Engineer: The target is an integrative and conjugative element protein of the TIGR02256 family, from Rhizobiaceae: MQPDMIYAMGPKAYVLLPARVLAIMQSFVVGDEGQREAGGILIGSHRGDHIEIKDCTVPLRSDVRKRFLFDRKDRGHQKAAMTAWNSSGGTETFVGEWHSHPEDYPRPSSLDRSTWRDITMRENRKVIFMIVGRKELWAGWGKTGVIEPIYPVI

The starting binder is a nanobody: QVQLVESGGGLVQAGGSLRLACIASGRITSTNPMAWFRQAPGKEREFVAAIVEPFGATYYGESVKGRFTISRDNAKNTVYLQMNRLKPEDTAVYFCAALDGDTIGYRTIYDPDFWGQGTQVTVSS

In silico complex, binder last:
Amino acid sequence: MQPDMIYAMGPKAYVLLPARVLAIMQSFVVGDEGQREAGGILIGSHRGDHIEIKDCTVPLRSDVRKRFLFDRKDRGHQKAAMTAWNSSGGTETFVGEWHSHPEDYPRPSSLDRSTWRDITMRENRKVIFMIVGRKELWAGWGKTGVIEPIYPVI
Amino acid sequence: QVQLVESGGGLVQAGGSLRLACIASGRITSTNPMAWFRQAPGKEREFVAAIVEPFGATYYGESVKGRFTISRDNAKNTVYLQMNRLKPEDTAVYFCAALDGDTIGYRTIYDPDFWGQGTQVTVSS
Repeated sequence: MQPDMIYAMGPKAYVLLPARVLAIMQSFVVGDEGQREAGGILIGSHRGDHIEIKDCTVPLRSDVRKRFLFDRKDRGHQKAAMTAWNSSGGTETFVGEWHSHPEDYPRPSSLDRSTWRDITMRENRKVIFMIVGRKELWAGWGKTGVIEPIYPVI
Repeated sequence: QVQLVESGGGLVQAGGSLRLACIASGRITSTNPMAWFRQAPGKEREFVAAIVEPFGATYYGESVKGRFTISRDNAKNTVYLQMNRLKPEDTAVYFCAALDGDTIGYRTIYDPDFWGQGTQVTVSS
């Protein structure tokens, strides 16, 4: 059983990625699922400067999945974020997005960075970005058009 | 000046319990990942447990899982290791360790920045 991951987002600021959420993302880089990019949003809570990821969405019917593209089109992702907000009494919400690369050691493409920049310009808070690969997870955060990688502390 | 000072070691019979404490000083606070390691004679240093606030996240080596509990008292800037059902194989010098909170993305708790002096735990059969 793999443990929860914790990333340093800056001095004394951390992101928790639960093992359950990581396992869901990893399921999309193996077998036939690994032939096309998958993705979704990350749902969680802000705890001061820290972010606790609690759940994620997965590809939905209207999403676009290609070998080198995941385009989150389905309104179900936004609905899931709204449901989390309402059911948590206003503490759980959109905290980021994830997608897969069909490769061992993923790194953001120029398209990924462009898409993420647009997201960070719409969001008022730090946004978490994750790319799951076959052997490694790439992670970063962004705000106001700036994207920074983050690394695990455990 | 970072200092980590361990205490609570000693001699105990198999099946017994001990509680180790590690008092941190300097810039080490509750937001720094902290851990216990141990080293038995003739063996490599072994990860025992870690704690990462603010999530209350705890991690354990396979050989101690279910028997040892790591915890933290933020008011005293102290990390504890409660060791229950001790076995002769637990005999070792136990070291407190911490990761520098000012070093972004360079090290994990498995390669920590600061170490204490160690405290001896001896479990007799």

Where do they meet?

Analyst: At target strands carrying Ile6, Tyr14 to Leu16 and His50 to Glu52, and at nearby loops, including Pro11, Lys12 and the tail ending in Val153 and Ile154. Nanobody numbering is sequential. Nothing here has been made or measured; structures and outcomes alike are computed.

Engineer: Each step builds on the best design so far, the parent. Binder Ala57, in CDR2, grazes target Ile6. Would p.Ala57Thr leave binding unaffected?

Analyst: No, predicted binding drops. Thr57 only brushes target Asp4, Ile6 and Leu16, while binder Thr31 loses target Lys12 and Tyr14. The branched side chain may shift the binder without adding useful packing.

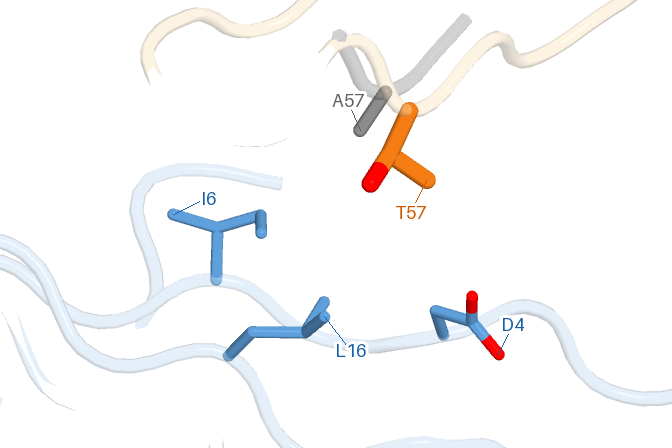
The p.Ala57Thr change by target Asp4, Ile6 and Leu16, with the old side chain gray, the new orange and the target blue. These views use one predicted model apiece and draw its polar contacts as dashes; the discussion ignores those that don't recur across predictions.

Engineer: Binder Pro33, in CDR1, rests on target Tyr14. In CDR3, Ile109 packs against target Ile154 and shares a backbone hydrogen bond with target Val153. Does p.Pro33Val + p.Ile109Arg leave binding intact?

Analyst: No, it severely impairs modelled binding, and no reliable complex emerges. Losing proline's rigidity or putting a charge against the nonpolar tail could each be responsible.

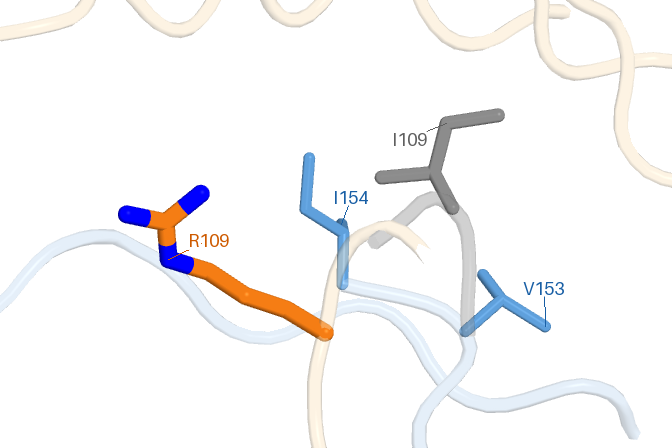
The p.Ile109Arg change, overlaid on the parent's pose, by target Val153 and Ile154.

Engineer: Binder Leu99, in CDR3, lies against target Val153. How would p.Leu99Asn change the interaction?

Analyst: It would weaken it greatly, by prediction, leaving no dependable pose. A short polar amide is probably a poor substitute for leucine's fit against valine.

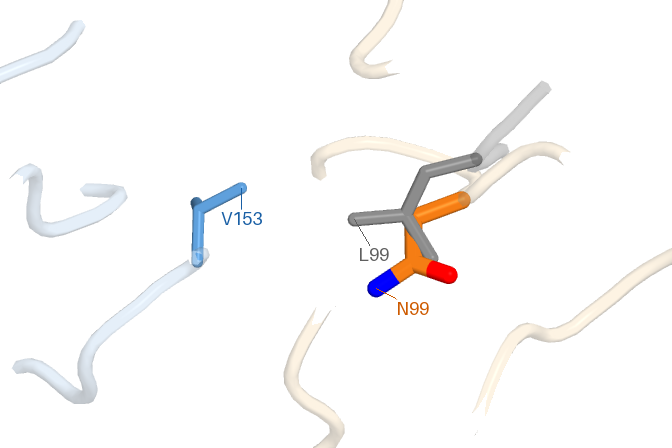
The p.Leu99Asn change by target Val153.

Engineer: Binder Pro54, in CDR2, touches target His50, and its backbone hydrogen-bonds to target Arg47. Say whether p.Pro54Ala hurts or helps.

Analyst: It helps predicted binding, and this becomes the parent. Ala54 keeps His50 but loses the Arg47 bond, while binder Asn32 gains a hydrogen bond to target Lys12. Removing the ring may let the loop settle more comfortably.

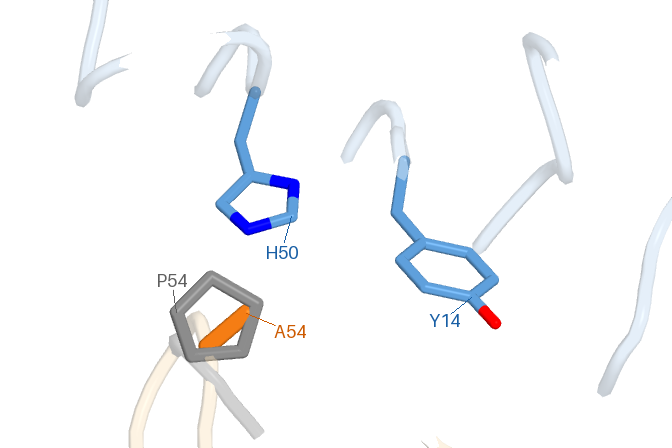
The p.Pro54Ala change by target Tyr14 and His50.

Engineer: Binder Gly101, in CDR3, has a backbone hydrogen bond with target Lys12. Is p.Gly101Ala favourable?

Analyst: It is neutral in the prediction, so the parent stays. Ala101 merely skims target Pro11 and Tyr14, and both it and binder Asn32 lose their Lys12 bonds. Binder Pro33 picks up target Val153, which may compensate.

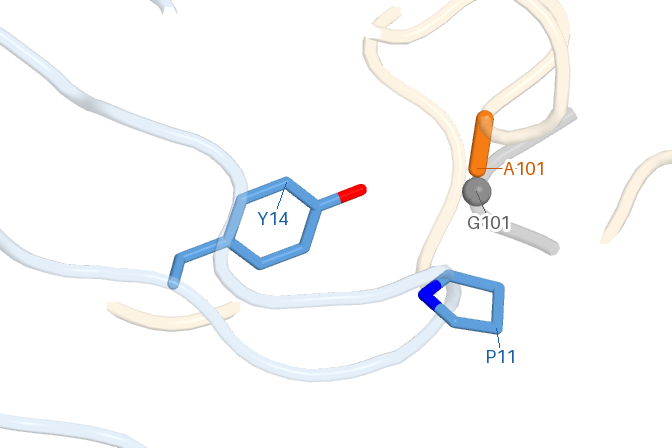
The p.Gly101Ala change by target Pro11 and Tyr14.

Engineer: Binder Phe55, in CDR2, nestles among target Ile6, Tyr14, Val15, Leu16, His50, Ile51 and Glu52, and binder Leu99 meets target Val153. Is it true that p.Phe55Tyr + p.Leu99Tyr leaves binding unaffected?

Analyst: No, computed binding falls sharply, with no convincing placement. Either tyrosine might crowd its site, and this step cannot separate them.

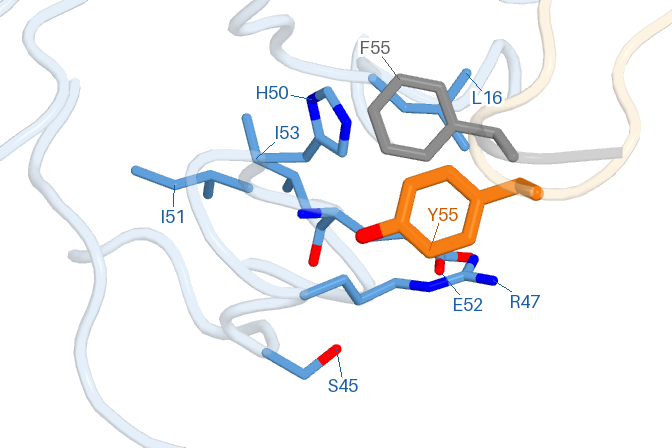
The p.Phe55Tyr change, overlaid on the parent's pose, by target Leu16, Ser45, Arg47 and His50 to Ile53.

Engineer: Binder Tyr59, beside the CDR2 tip, packs against target Pro3, Ile6 and Ile154 and hydrogen-bonds to the backbone of target Asp4. Does p.Tyr59Asn leave binding intact?

Analyst: No, predicted binding suffers badly. Asn59 keeps only Ile154, and binder Val52 slides from target Ile6 toward Tyr14 and Ile154. Asparagine apparently lacks the reach and surface to bridge both ends of the target chain.

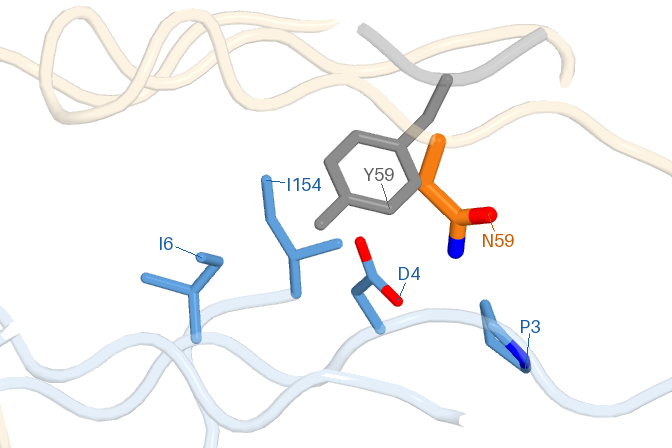
The p.Tyr59Asn change by target Pro3, Asp4, Ile6 and Ile154.

Engineer: Binder Phe55 still fills its pocket between target Tyr14, Leu16 and His50. How would p.Phe55Tyr alone change the interaction?

Analyst: It would weaken it drastically in the model, and again no trustworthy pose appears. The added hydroxyl is enough by itself. I infer a snug pocket with no room or suitable partner for it.

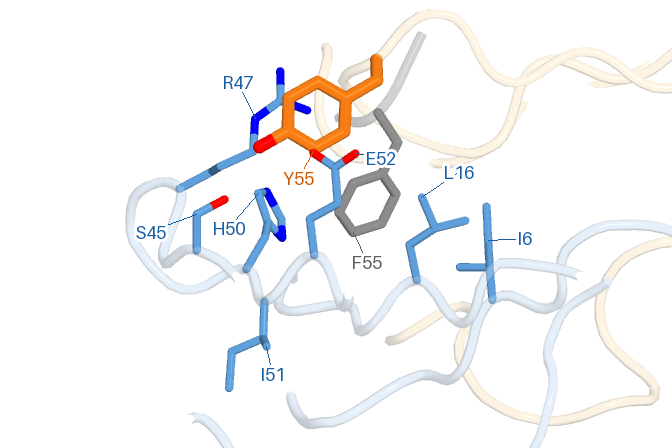
The p.Phe55Tyr change, overlaid on the parent's pose, by target Ile6, Leu16, Ser45, Arg47 and His50 to Glu52.

Engineer: Binder Asn32, in CDR1, hydrogen-bonds to target Lys12, and Thr108, in CDR3, touches target Val153. Say whether p.Asn32Trp + p.Thr108Phe hurts or helps.

Analyst: It hurts predicted binding. Trp32 gives up the bond and hardly reaches target Tyr14, while Phe108 covers target Val153 and Ile154. The extra nonpolar contact does not seem to pay, though either change could be at fault.

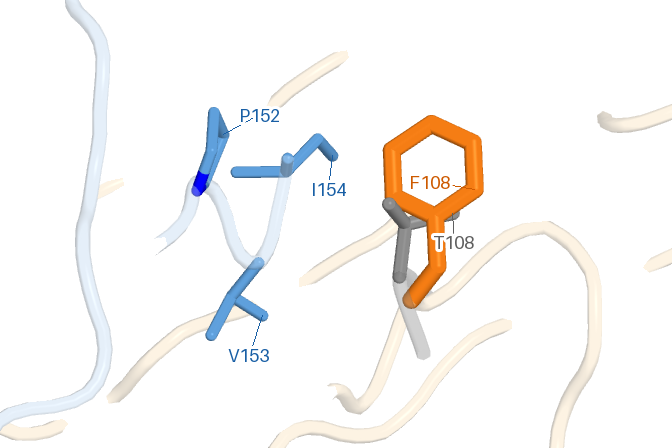
The p.Thr108Phe change by target Pro152, Val153 and Ile154.

Engineer: Binder Thr31, in CDR1, leans on target Lys12, and its backbone hydrogen-bonds to target Tyr14. Tyr106, in CDR3, lies on target Tyr151. Is p.Thr31Leu + p.Tyr106Arg favourable?

Analyst: Yes, it is predicted to be, and both changes enter the parent. Leu31 keeps threonine's contacts, and Arg106 adds a hydrogen bond to Tyr151 while still packing there. Binder Asn32 and Gly101 lose their bonds to target Lys12. Leucine may suit lysine's hydrocarbon stem, and arginine pairs well with tyrosine, but neither can be credited alone.

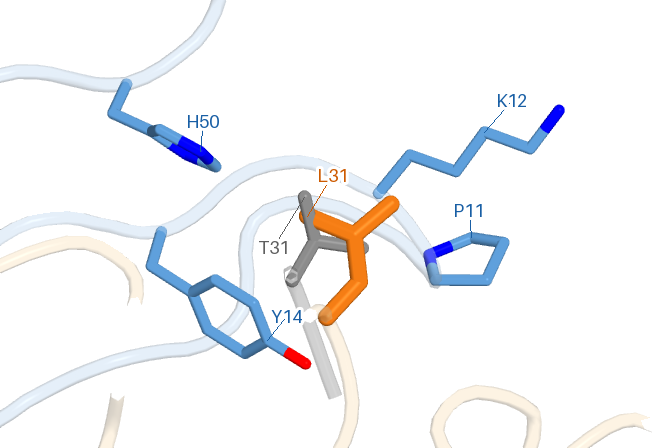
The p.Thr31Leu change by target Pro11, Lys12, Tyr14 and His50.

Engineer: Binder Thr108 still sits against target Val153. Would p.Thr108Ile leave binding unaffected?

Analyst: No, modelled binding declines. Ile108 takes over the backbone bond to Val153 from binder Ile109, and binder Tyr110 loses target Ile154. That suggests CDR3 slips along the tail into a poorer alignment.

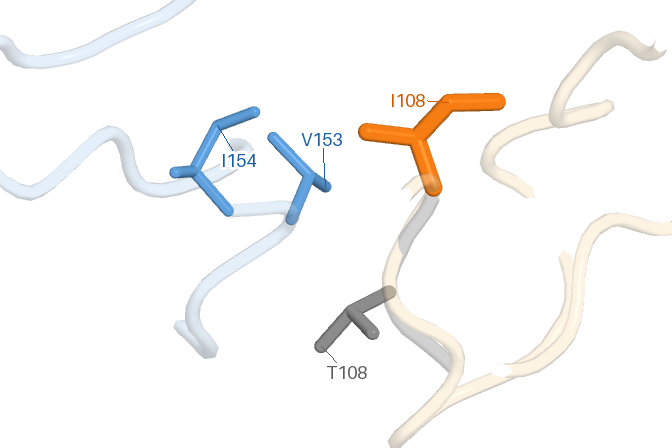
The p.Thr108Ile change by target Val153 and Ile154, with the parent overlaid on the new pose.

Engineer: In this parent, binder Gly101 only brushes target Gly10 and Pro11. Does p.Gly101Ala leave binding intact here?

Analyst: Yes, and it improves predicted binding, giving a new parent. Ala101 restores the backbone bond with target Lys12, and binder Asp102 forms a salt bridge to that lysine. Alanine may steady the loop. Earlier the same change cost that backbone bond, so its value seems to depend on context.

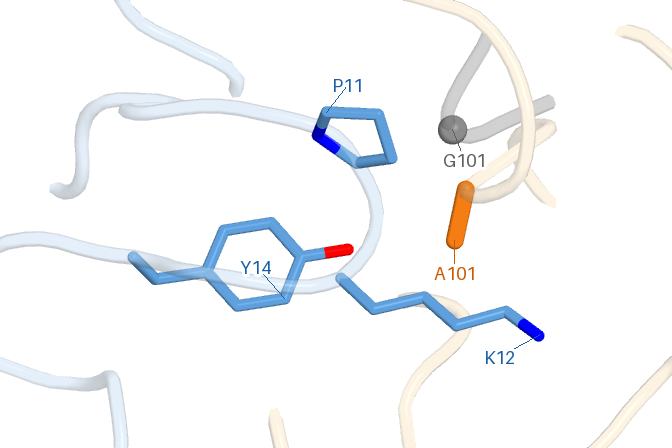
The p.Gly101Ala change by target Pro11, Lys12 and Tyr14.

Engineer: Binder Tyr59 still spans target Pro3, Asp4, Ile6 and Ile154. How would p.Tyr59Lys change the interaction?

Analyst: It is expected to weaken it greatly, and no credible complex forms. Lysine has length, but a flexible charged chain probably cannot replace a flat ring on this largely nonpolar patch.

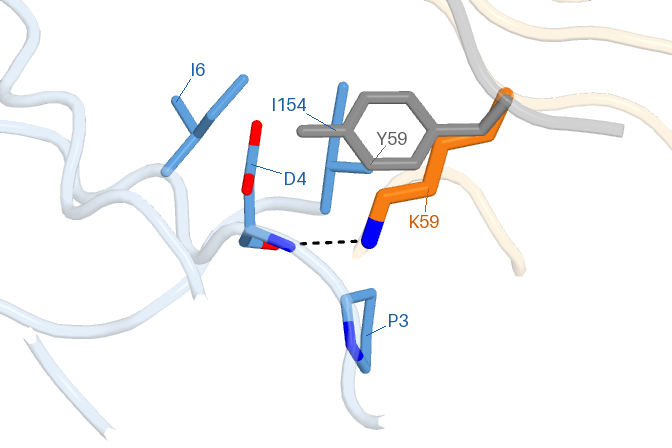
The p.Tyr59Lys change by target Pro3, Asp4, Ile6 and Ile154.

Engineer: Binder Phe55 occupies its pocket, and Asp102 pairs with target Lys12. Say whether p.Phe55Ile + p.Asp102Trp hurts or helps.

Analyst: It hurts predicted binding severely. Ile55 retains only target Tyr14, Leu16 and Glu52. Trp102 packs against target Pro11, Lys12 and Tyr14 and hydrogen-bonds to the backbone of target Gly10, but the salt bridge and binder Ala101's backbone bond disappear. An underfilled pocket and the lost charge pair may both matter.

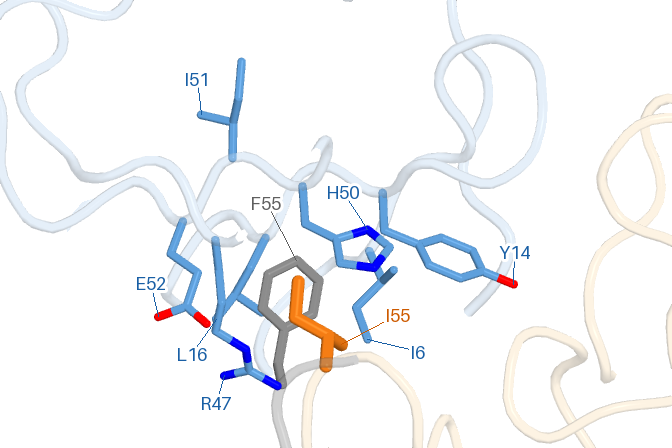
The p.Phe55Ile change by target Ile6, Tyr14, Leu16, Arg47 and His50 to Glu52.

Engineer: Binder Ile109 and Tyr110 both rest on target Ile154, with Ile109 also backbone-bonded to target Val153. Is p.Ile109Lys + p.Tyr110Leu favourable?

Analyst: No, it is computed to be highly unfavourable, with no reliable pose. As with arginine earlier, a charge at binder position 109 may clash with the nonpolar tail, but both came with a second change.

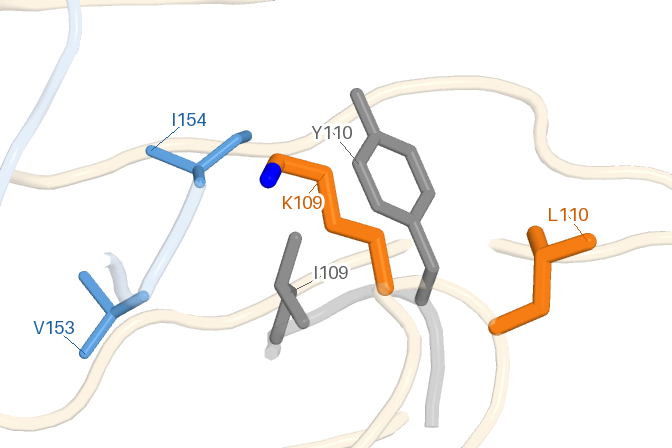
The p.Ile109Lys + p.Tyr110Leu pair, overlaid on the parent's pose, by target Val153 and Ile154.

Engineer: Binder Leu99 still meets target Val153. Is it true that p.Leu99Ile leaves binding unaffected?

Analyst: No, predicted binding drops. Ile99 makes no lasting contact, and binder Ala101 and Asp102 let go of target Lys12. Being nonpolar is apparently insufficient: branching nearer the backbone may spoil the fit and disturb CDR3.

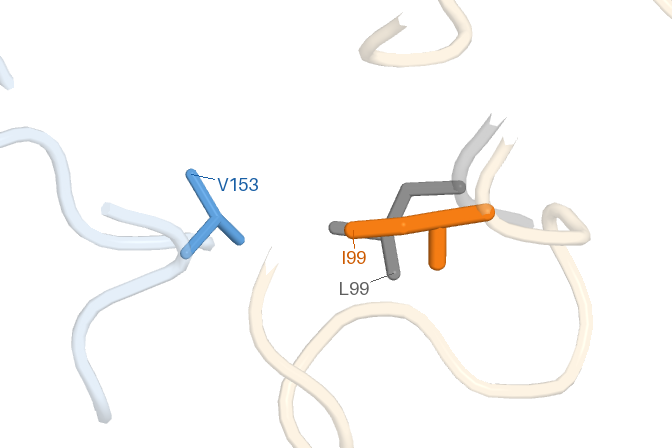
The p.Leu99Ile change by target Val153.

Engineer: Binder Leu31 contacts target Lys12 and Tyr14, and Phe55 sits in its pocket. Does p.Leu31Arg + p.Phe55Leu leave binding intact?

Analyst: No, modelled binding is badly impaired, and no convincing pose remains. Arginine could repel Lys12, and leucine could underfill the pocket. Their shares are unknown.

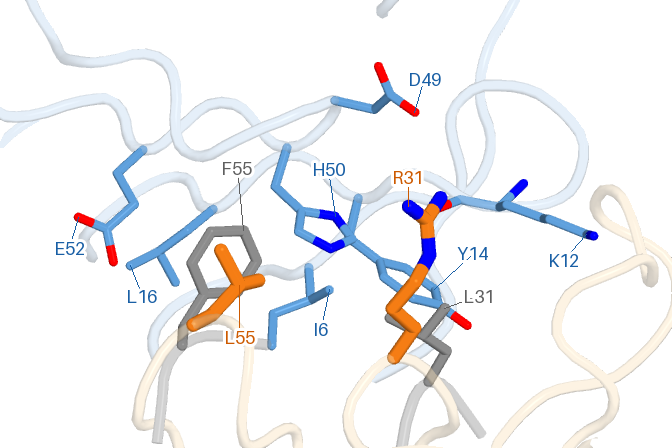
The p.Leu31Arg + p.Phe55Leu pair by target Ile6, Lys12, Tyr14, Leu16, Asp49, His50 and Glu52.

Engineer: Binder Tyr59 packs against target Pro3, Ile6 and Ile154 and bonds to target Asp4. How would p.Tyr59Leu change the interaction?

Analyst: The prediction is a large weakening. Leu59 only grazes Pro3 and Ile154, and binder Ala101 and Asp102 lose target Lys12. With asparagine and lysine also faring badly, the site seems to need tyrosine's ring, its hydroxyl or both.

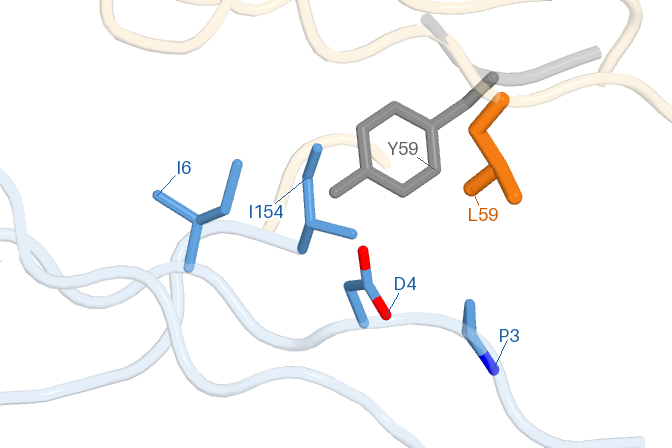
The p.Tyr59Leu change by target Pro3, Asp4, Ile6 and Ile154.

Engineer: Which design is best overall?

Analyst: The one carrying p.Thr31Leu + p.Pro54Ala + p.Gly101Ala + p.Tyr106Arg. It is predicted to bind far better than the start, with a confidently modelled interface: QVQLVESGGGLVQAGGSLRLACIASGRITSLNPMAWFRQAPGKEREFVAAIVEAFGATYYGESVKGRFTISRDNAKNTVYLQMNRLKPEDTAVYFCAALDADTIGRRTIYDPDFWGQGTQVTVSS

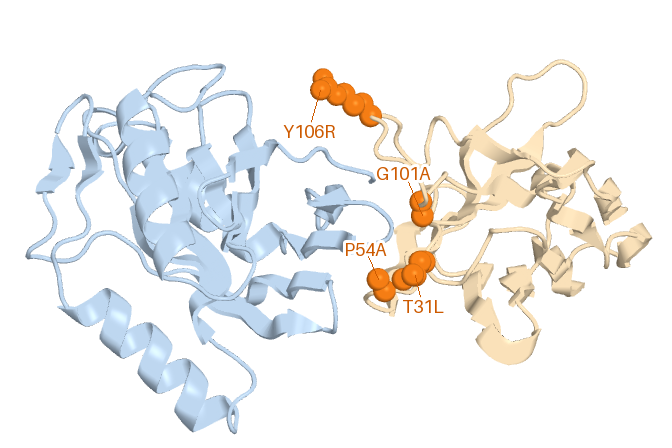
The final complex, with the target pale blue, the binder pale orange and the changed side chains as orange spheres.

Engineer: What does this target want from a binder?

Analyst: The predictions favor keeping Phe55 in the pocket around target Tyr14, Leu16 and His50, and Tyr59 bridging the target's two ends. Along the target's tail, they favor binder Leu99, a small Thr108, and nonpolar packing from Ile109 and Tyr110, with Ile109 holding the backbone bond.

Around that core, they favor binder Ala54, and Leu31 together with Arg106, which meet target Lys12 and Tyr151 respectively. In that setting, Ala101 lets its own backbone and acidic Asp102 engage Lys12.

They disfavor a hydroxyl on binder Phe55, nonaromatic replacements for Tyr59, reshaping Leu99, and added bulk at binder positions 57 and 108. Aliphatic residues at 55 and positive charges at 31 or 109 also look risky, though they appear only in paired changes.